# Shaping a minibinder against the helix and sheet of RraB

This site on the ribonuclease E inhibitor RraB from Micrococcales poses a mixed chemical problem. A helical face carrying leucines among charged and polar groups lies beside a sheet bearing aromatic residues, glycines and acids. Covering such a surface displaces water from greasy and polar atoms alike, and polar atoms generally need new partners in return.

Target sequence: MSNTERFNQEYAGWAPLREQRIELGDNLAAARPVEHFAYFGRKAHAKEAEAALRAAGFEVETARQGFKVALQATRPQSLSDEEVAAFLAEVIGVVEHARGSYDGWGAMTA

Starting minibinder, 83 residues: QIDLAEAVRGLLRFSGMSRRYLKLLEELEEEFEEAGYPDLARKARELIDIKEGAPDDPDRAAVRERYNEKNAELFRAIKRAAQ

A model of the two together, with the target as the first chain:
């Protein structure tokens, strides 16, 4: 179950980004790699999230970053409003269930 | 000299709540100052300050709304400067 506050924060920021991407000519319906970023205080928590994300079809990389473990999960996704809401709920849910902190997402224009 | 269209493209790559967006704002603040766009630099600094203060503010919704509003203002200002 995703954290409603984190989801609301991320999704509320989407509409202005969407408008700017459309103006730039981004084809939002096209699938492109979408990268998700998170941090974990313990390796065991990052491993739990990594396993769940890989089971959901993400490519996952982890690395130590200072006193935390940084995680990047990537999967081809479109940027329709429905897909953005869906991948935010999914990834925030997995990350926070594993006691991590979601740190946003990125994607190239397509 | 700075490519303002490329600055917009870079900012659009990441969701605005990420550490990567914040780092880009820090880099852009310096570049805007050096290129003679102090108003753009000030707008970037304002976003950085809002984001860095967010963990201490109990009204998360108000912080989010203020951030999004100021972020939209930055995009508009960059586009005006690029015309």
């Amino acid at each position: 179950m995703s954290n409603t506050e984190r989801f609301n924060q991320e999704y509320a920021g989407w509409a202005p980004l969407r408008e700017q991407r459309i103006e730039l000519g981004d084809n939002l319906a096209a699938a492109r790699p979408v990268e998700h970023f998170a941090y974990f205080g313990r390796k065991a928590h990052a491993k739990e999230a990594e396993a769940a994300l890989r089971a959901a079809g993400f490519e996952v990389e982890t690395a130590r970053q200072g006193f935390k473990v940084a995680l990047q999960a990537t999967r081809p996704q479109s940027l329709s409003d429905e897909e953005v809401a869906a991948f935010l709920a999914e990834v925030i849910g997995v990350v926070e269930h594993a006691r991590g902190s979601y740190d946003g997402w990125g994607a190239m224009t397509a | 000299q700075i490519d303002l269209a490329e600055a917009v493209r870079g900012l659009l790559r990441f969701s605005g709540m990420s550490r990567r967006y914040l780092k880009l704002l820090e880099e852009l603040e310096e570049e805007f100052e050096e290129a003679g766009y102090p108003d753009l630099a000030r707008k970037a600094r304002e976003l950085i300050d809002i984001k860095e203060g967010a963990p201490d503010d109990p009204d998360r919704a108000a912080v989010r709304e203020r951030y999004n509003e100021k972020n939209a203002e930055l995009f508009r200002a960059i586009k005006r400067a690029a015309q």

All structures and binding outcomes here were computed rather than measured.

In the starting model, binder helix 1 met the target helix at Leu17 to Leu24. The following binder loop and the start of helix 2 ran along the target sheet, while binder helix 4 lay against the target's helical face. Each variant was built on the best design so far, called the reference, and compared with it. Substitutions always refer to the binder.

## The loop and helix 1

The first variant combined Phe14 to Val, Ser15 to His and Arg60 to Ser, and predicted binding was greatly weakened. Val14 lost the ring's contacts with target Phe37 and Gly106. His15 lost the serine's hydrogen bonds to target Glu10 and the Trp105 backbone, and Ser60 gave up a salt bridge to target Glu5. The binder shifted, and no single substitution could be blamed.

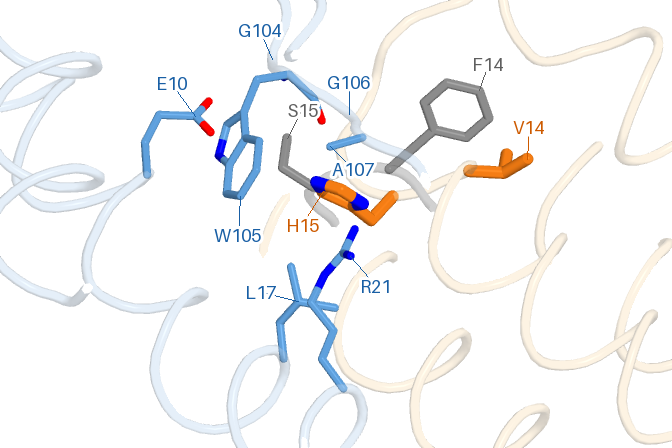
Ser15 to His and Phe14 to Val near target Glu10, Trp105 and Gly106, with old side chains gray, new ones orange and target residues blue. Throughout, dashed lines are the polar contacts of just the one model drawn; some don't hold up in repeat predictions, and the text doesn't count them.

With Leu12 to Val in place, the binder was predicted to bind more tightly. This helix 1 position kept its contacts with target Leu17, Gln20, Arg21 and Leu24. Elsewhere, the binder's Arg13 backbone gained a hydrogen bond to target Arg21, and binder Arg20 gained one to target Gln72. The shorter hydrophobic side chain may have let the helix settle more comfortably. This variant became the reference.

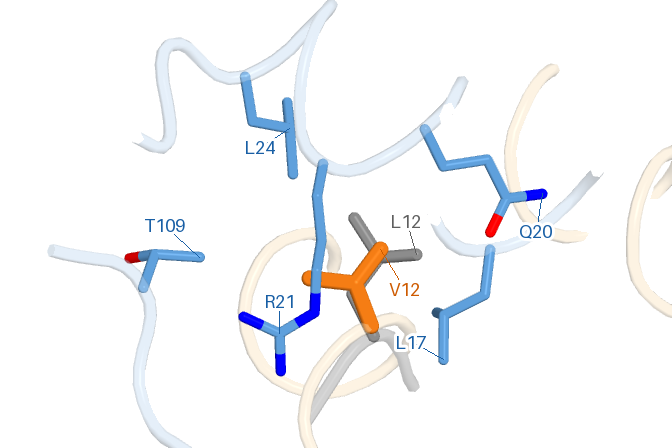
Leu12 to Val among target Leu17, Gln20, Arg21 and Leu24.

## Helix 4 along the target helix

Phe75 to Asn gave what was predicted to be a far poorer binder. The ring had spanned target Gln20, Glu23 and Leu24, whereas asparagine reached only Gln20. A small amide was probably a poor cover for the leucine and the nonpolar stems of its neighbours.

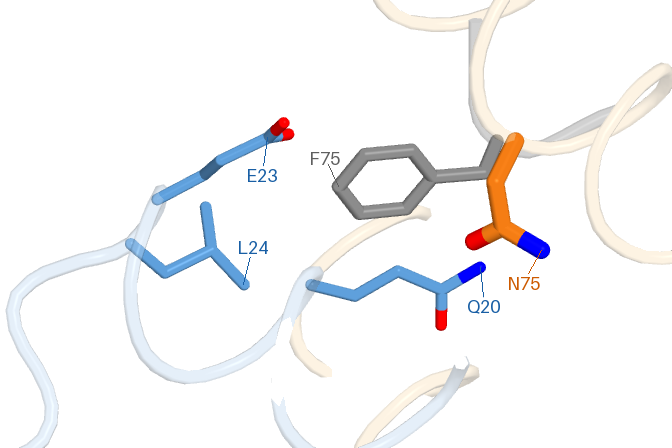
Phe75 to Asn beside target Gln20, Glu23 and Leu24.

The binder with Asn68 to Trp was comparable to the reference in the predictions. Asparagine had made no lasting contact, while the indole lay against target Gly13 and Pro16, and binder Asn71 gained a hydrogen bond to target Gln20. The added contact brought no clear benefit, and the reference stayed as it was.

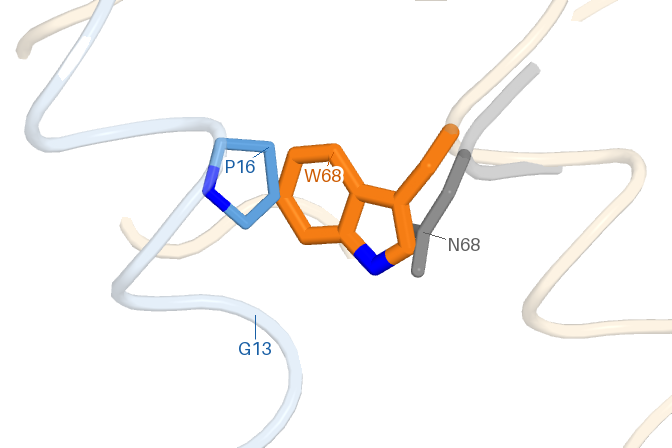
Asn68 to Trp beside target Gly13 and Pro16.

## The loop against the sheet

Phe14 to Tyr was computed to be neutral for binding and was not kept. Both rings rested on target Phe37 and Gly106, suggesting that the aromatic face did the work and the hydroxyl added little.

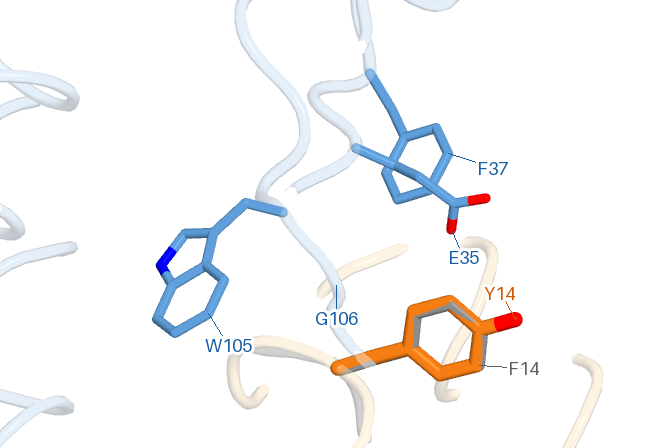
Phe14 to Tyr near target Phe37 and Gly106.

For Val8 to Gln, Ser15 to Ala and Arg19 to Leu together, the prediction was weakened binding. Gln8 still touched target Leu24 from helix 1. Ala15 preserved the backbone pairing with target Trp105 but lacked the hydroxyl's hydrogen bonds. In helix 2, Leu19 lost the arginine's hold on target Tyr39 and Asp103. Either loss could have contributed.

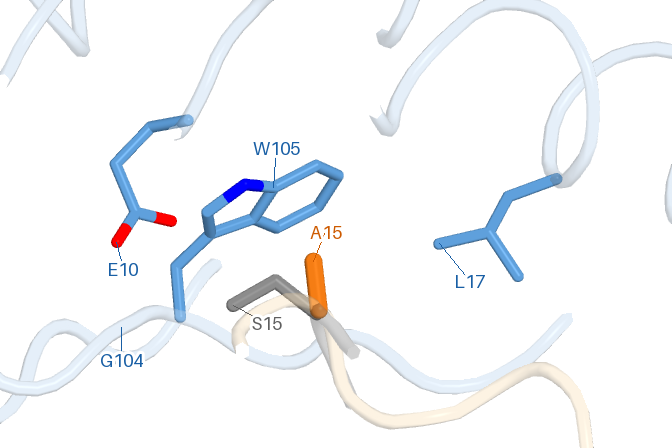
Ser15 to Ala near target Glu10 and Trp105.

Once Arg13 to Glu, Ser15 to Leu and Phe75 to Met were introduced, the binder was expected to bind much more loosely. The charge reversal removed a salt bridge to target Glu35, although Glu13 found hydrogen bonds to target Thr109. Leu15 kept its backbone pairing without the hydroxyl's bonds, and Met75 reached only target Gln20. The binder moved, and its Phe14 left its place on the sheet.

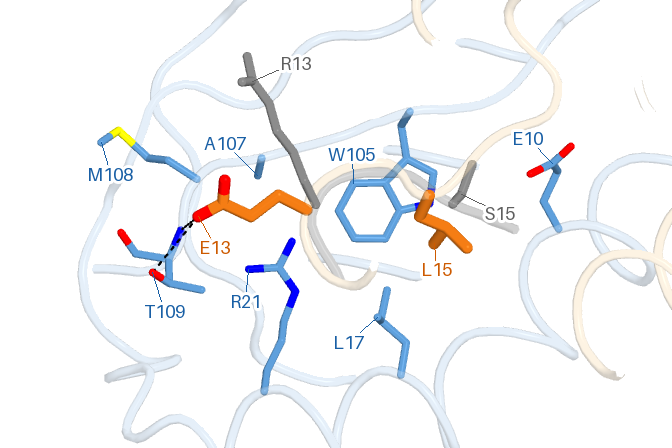
Arg13 to Glu and Ser15 to Leu near target Trp105, Ala107 and Thr109.

## Helix 4 and the middle of the loop

Gly16 to His, Asn68 to Trp and Lys79 to Arg together made a better predicted binder, and all three entered the reference alongside Val12. His16 only grazed target Gln9 and Gly13, while Trp68 again covered target Gly13 and Pro16. Arg79 kept the salt bridge to target Glu23, added a hydrogen bond to that residue's backbone and touched target Leu24. In the loop, binder Met17 gained contact with target Gln9, and binder Ser18 bonded to the target's Asp103 backbone. Since Trp68 alone had been neutral, the gain presumably needed at least one of the other substitutions.

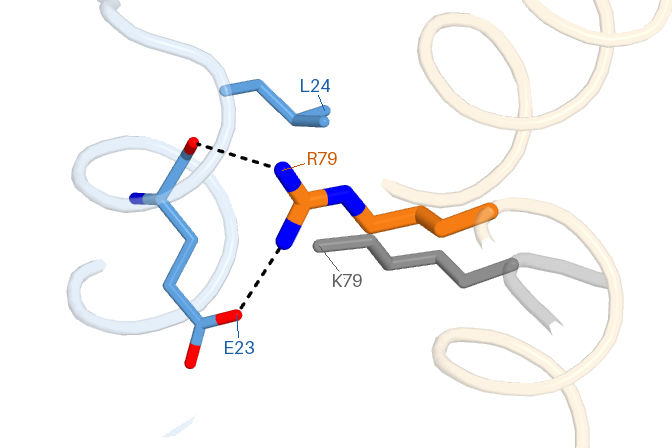
Lys79 to Arg beside target Glu23 and Leu24.

The binder with Ser18 to Gln, Arg20 to Trp and Phe75 to Tyr was modelled as a far weaker candidate. Locally it looked reasonable: Gln18 paired with the target's Asp103 backbone, Trp20 kept contact with target Phe37, and Tyr75 hydrogen-bonded to target Gln20 and Glu23. However, the binder shifted, and its Arg13 lost backbone bonds to target Arg21 and Ala107. The new bonds apparently did not repay that disruption.

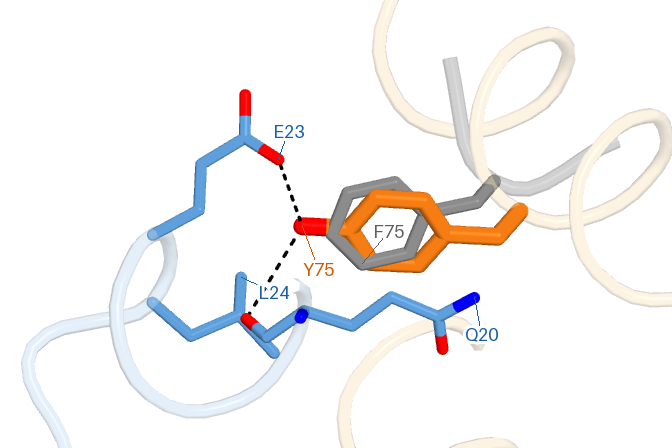
Phe75 to Tyr beside target Gln20, Glu23 and Leu24.

Ala72 to Gly was predicted to be neutral and was not carried forward. Both residues merely brushed target Gln20, so the methyl group probably contributed little to the interface.

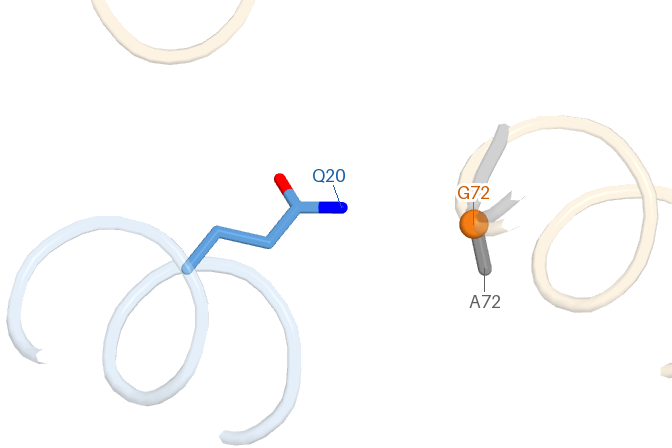
Ala72 to Gly near target Gln20.

## The loop and the start of helix 2

With Phe14 to Arg, Ser15 to Lys and Met17 to Tyr, computed binding fell sharply. Arg14 traded aromatic packing for a salt bridge to target Glu35. Lys15 left target Glu10 and Trp105 for target Leu17 and Gln20, while Tyr17 gave up target Gln9 and Glu10 and only skimmed the sheet. Binder Arg19 also lost target Asp103, consistent with a loop coming loose from the strand.

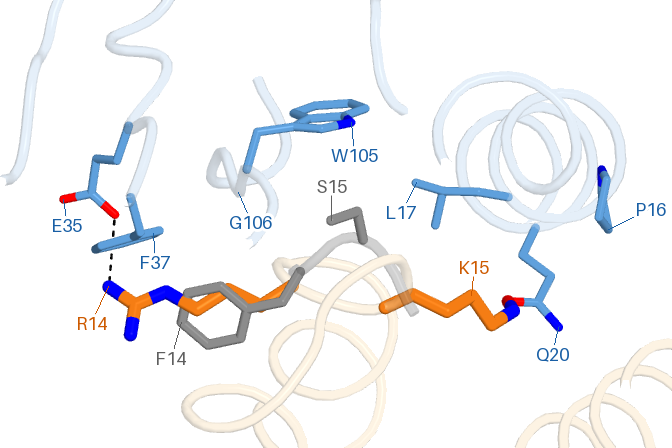
Ser15 to Lys and Phe14 to Arg near target Gln20, Glu35, Phe37 and Trp105.

Carrying Ser15 to Phe alone, the binder was predicted to hold the target much more loosely. The ring lay against target Gly13 and Leu17, and all the serine's hydrogen bonds disappeared, including the backbone pairing with target Trp105. This isolated position 15 as sensitive, probably because a small residue fits between helix and strand where a ring cannot.

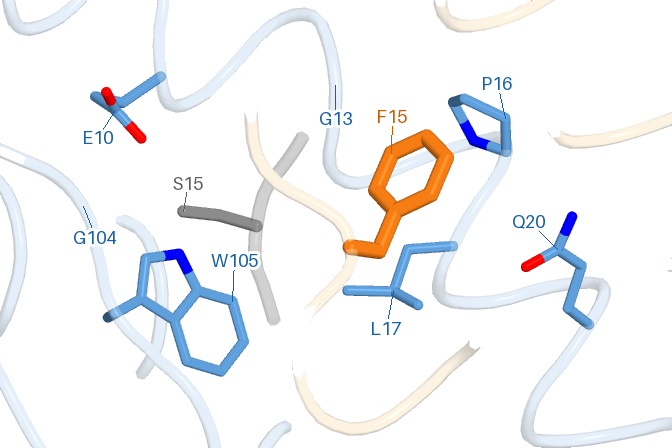
Ser15 to Phe near target Glu10, Gly13, Leu17 and Trp105.

Ser15 to Val, Met17 to Tyr and Ser18 to His produced a far poorer predicted binder. Val15 touched only target Leu17, and binder Tyr17 took over the backbone pairing with target Trp105. His18 bonded to target Glu10 and Asp103. The loop seemed to have slipped along the strand, and helix 1 lost contacts with target Gln20, Arg21 and Leu24.

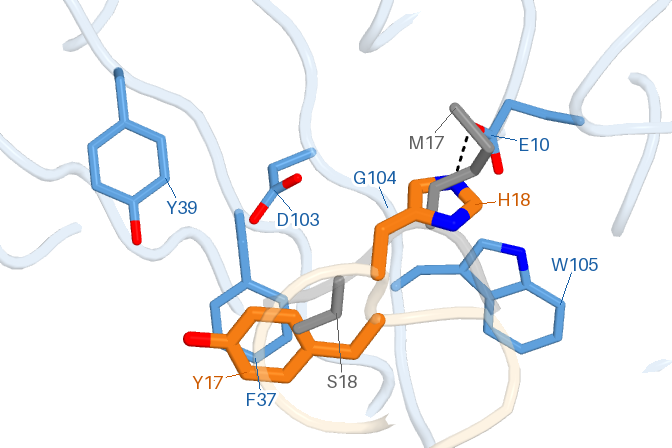
Met17 to Tyr and Ser18 to His near target Glu10, Phe37, Asp103 and Trp105, with the old binder laid onto the new pose.

The binder with Arg19 to Tyr, Arg20 to Asp and Ala72 to Pro was a much weaker candidate by prediction. It could not be placed reliably, so its contacts offered no explanation. The arginines had lain against target Tyr39, Asp103 and Phe37. Removing positive charge near an acidic surface and putting proline into helix 4 were both plausible liabilities.

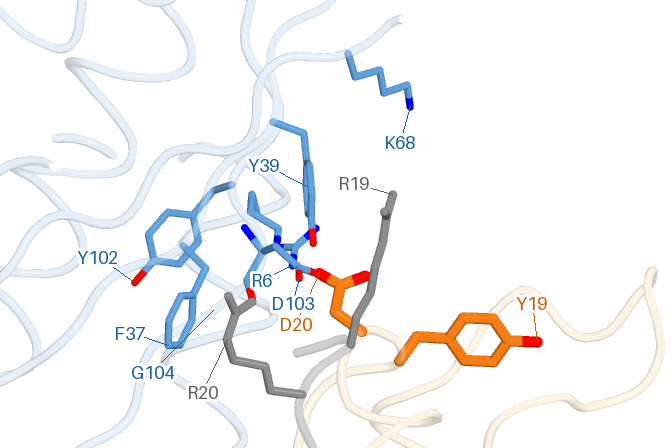
Arg19 to Tyr and Arg20 to Asp near target Phe37, Tyr39 and Asp103, with the variant laid onto the reference pose.

Ser15 to His, now by itself, was predicted to be strongly detrimental. Histidine touched only target Leu17, the bonds to target Glu10 and Trp105 vanished, and the binder changed position. Being polar was apparently not enough for a side chain of this size.

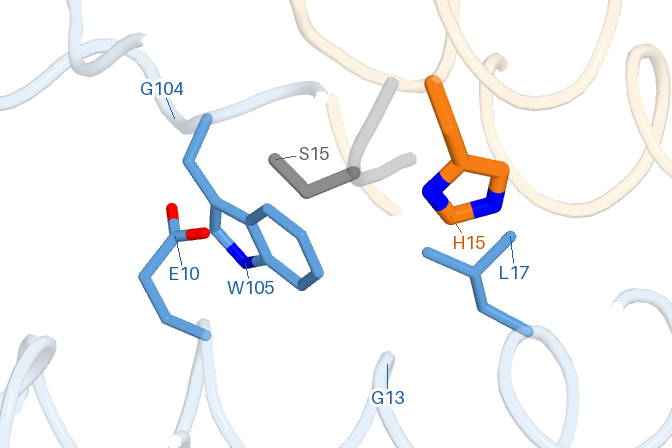
Ser15 to His near target Glu10, Leu17 and Trp105.

## Side chains facing the target's glutamates

For Met17 to Arg, predicted binding was essentially unchanged, and methionine stayed. Arginine kept the packing on target Gln9 and Glu10 and formed a salt bridge with the latter. It also approached the like-charged target Arg6, and binder Ser15 lost its bond to target Glu10, so gains and costs may have cancelled.

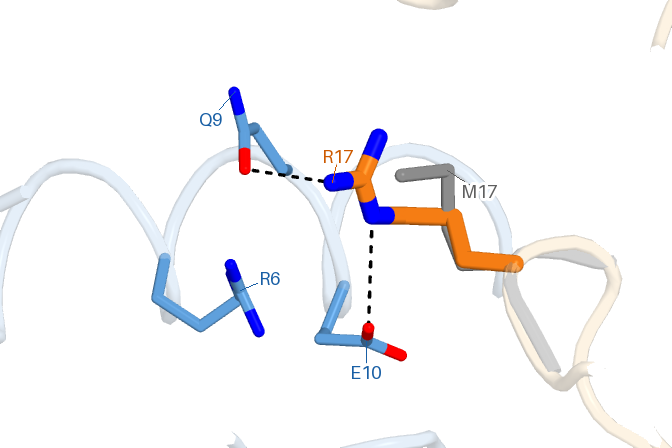
Met17 to Arg near target Arg6, Gln9 and Glu10.

After the reversion Arg79 to Lys, the binder was expected to bind about as before, and the reference kept arginine. Lysine lost the bond to the target's Glu23 backbone but retained the salt bridge and contact with target Leu24. Arginine alone was therefore unlikely to explain the earlier three-substitution gain.

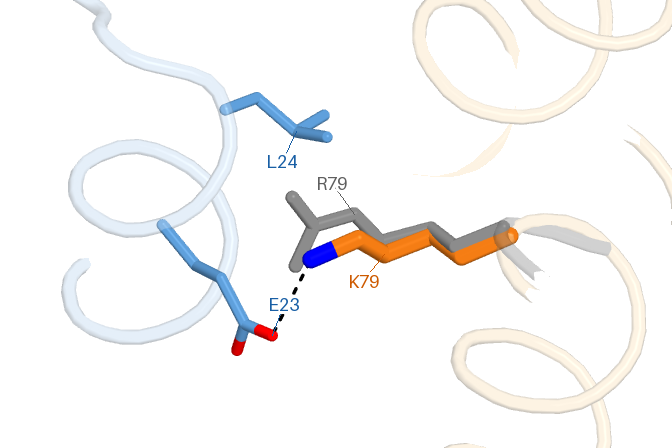
Arg79 to Lys beside target Glu23 and Leu24.

Arg13 to Gly, Trp68 to Leu and Asn71 to Ser left the binder on par with the reference in the predictions, and none was kept. Gly13 lost the salt bridge to target Glu35 but preserved backbone pairing with target Ala107. Leu68 touched target Gly13 without reaching Pro16, and Ser71 lost the hydrogen bond to target Gln20. The tolerance suggested that these side-chain contacts were secondary.

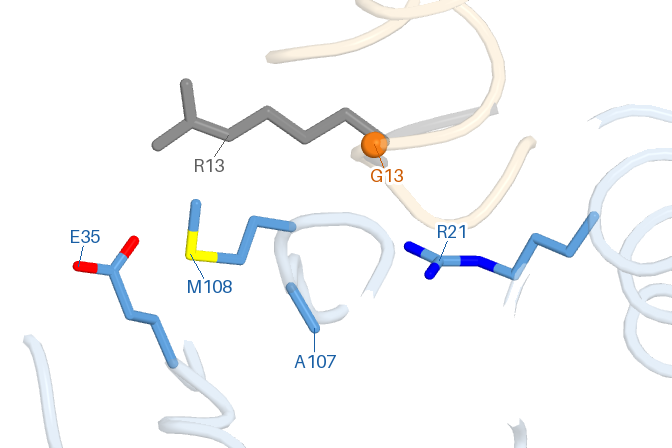
Arg13 to Gly near target Arg21, Glu35, Ala107 and Met108.

The binder with Phe14 to Ala, Phe75 to Tyr and Arg79 to Lys came out as a far weaker predicted candidate. Ala14 no longer reached target Phe37 or Gly106, while Tyr75 hydrogen-bonded to target Glu23 and Lys79 kept its salt bridge. The binder shifted, and its Val12 lost much of its contact. Because Lys79 alone had been tolerated, suspicion fell on the two phenylalanine replacements.

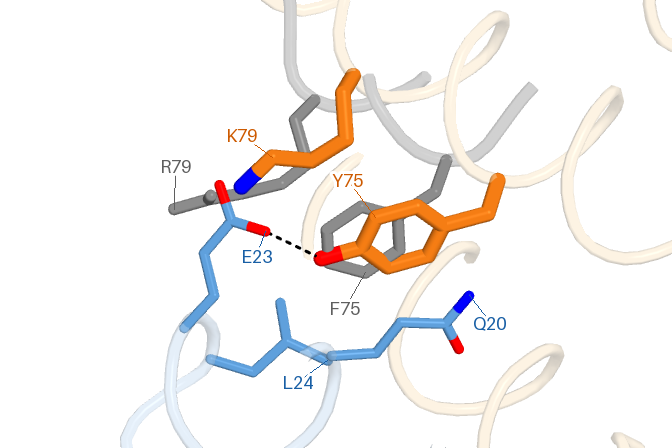
Phe75 to Tyr and Arg79 to Lys beside target Gln20, Glu23 and Leu24.

## The interface as a whole

The best design carried Leu12 to Val, Gly16 to His, Asn68 to Trp and Lys79 to Arg. It was predicted to bind far better than the start, with a confidently modelled interface.

Final sequence: QIDLAEAVRGLVRFSHMSRRYLKLLEELEEEFEEAGYPDLARKARELIDIKEGAPDDPDRAAVRERYWEKNAELFRAIRRAAQ

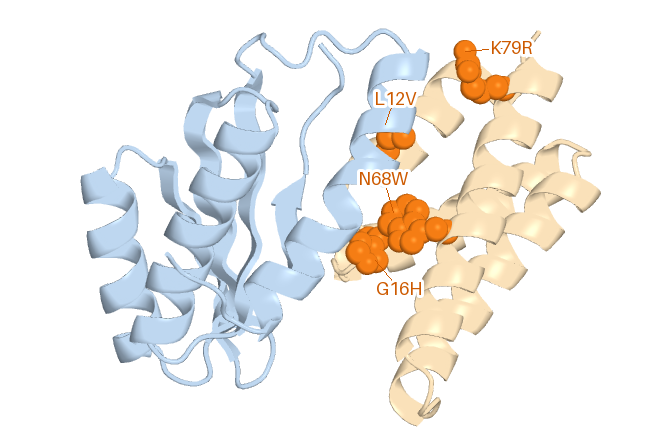
The final complex, with the target pale blue, the binder pale orange and side chains that differ from the start as orange spheres.

Above all, the predictions favored a binder loop paired with the target strand, with serine at position 15 bonding to target Trp105 and Glu10. Every variant that replaced this serine fared worse, although only phenylalanine and histidine were tested alone. Next to it, they favored an aromatic residue at binder position 14, either phenylalanine or tyrosine, over target Phe37 and Gly106.

Against the target helix, the preferred binder residues were a compact valine at 12, phenylalanine at 75 across target Gln20, Glu23 and Leu24, and either arginine or lysine at 79 beside target Glu23. Binder Arg19 and Arg20 looked worth keeping on the sheet, though they were only changed in combinations. Binder positions 13, 17, 68, 71 and 72 each tolerated at least one replacement.

The changes to avoid, by these predictions, were bulk at position 15, a small polar residue at 75 and probably loss of the ring at 14. New hydrogen bonds or salt bridges did not rescue variants that disturbed those central contacts.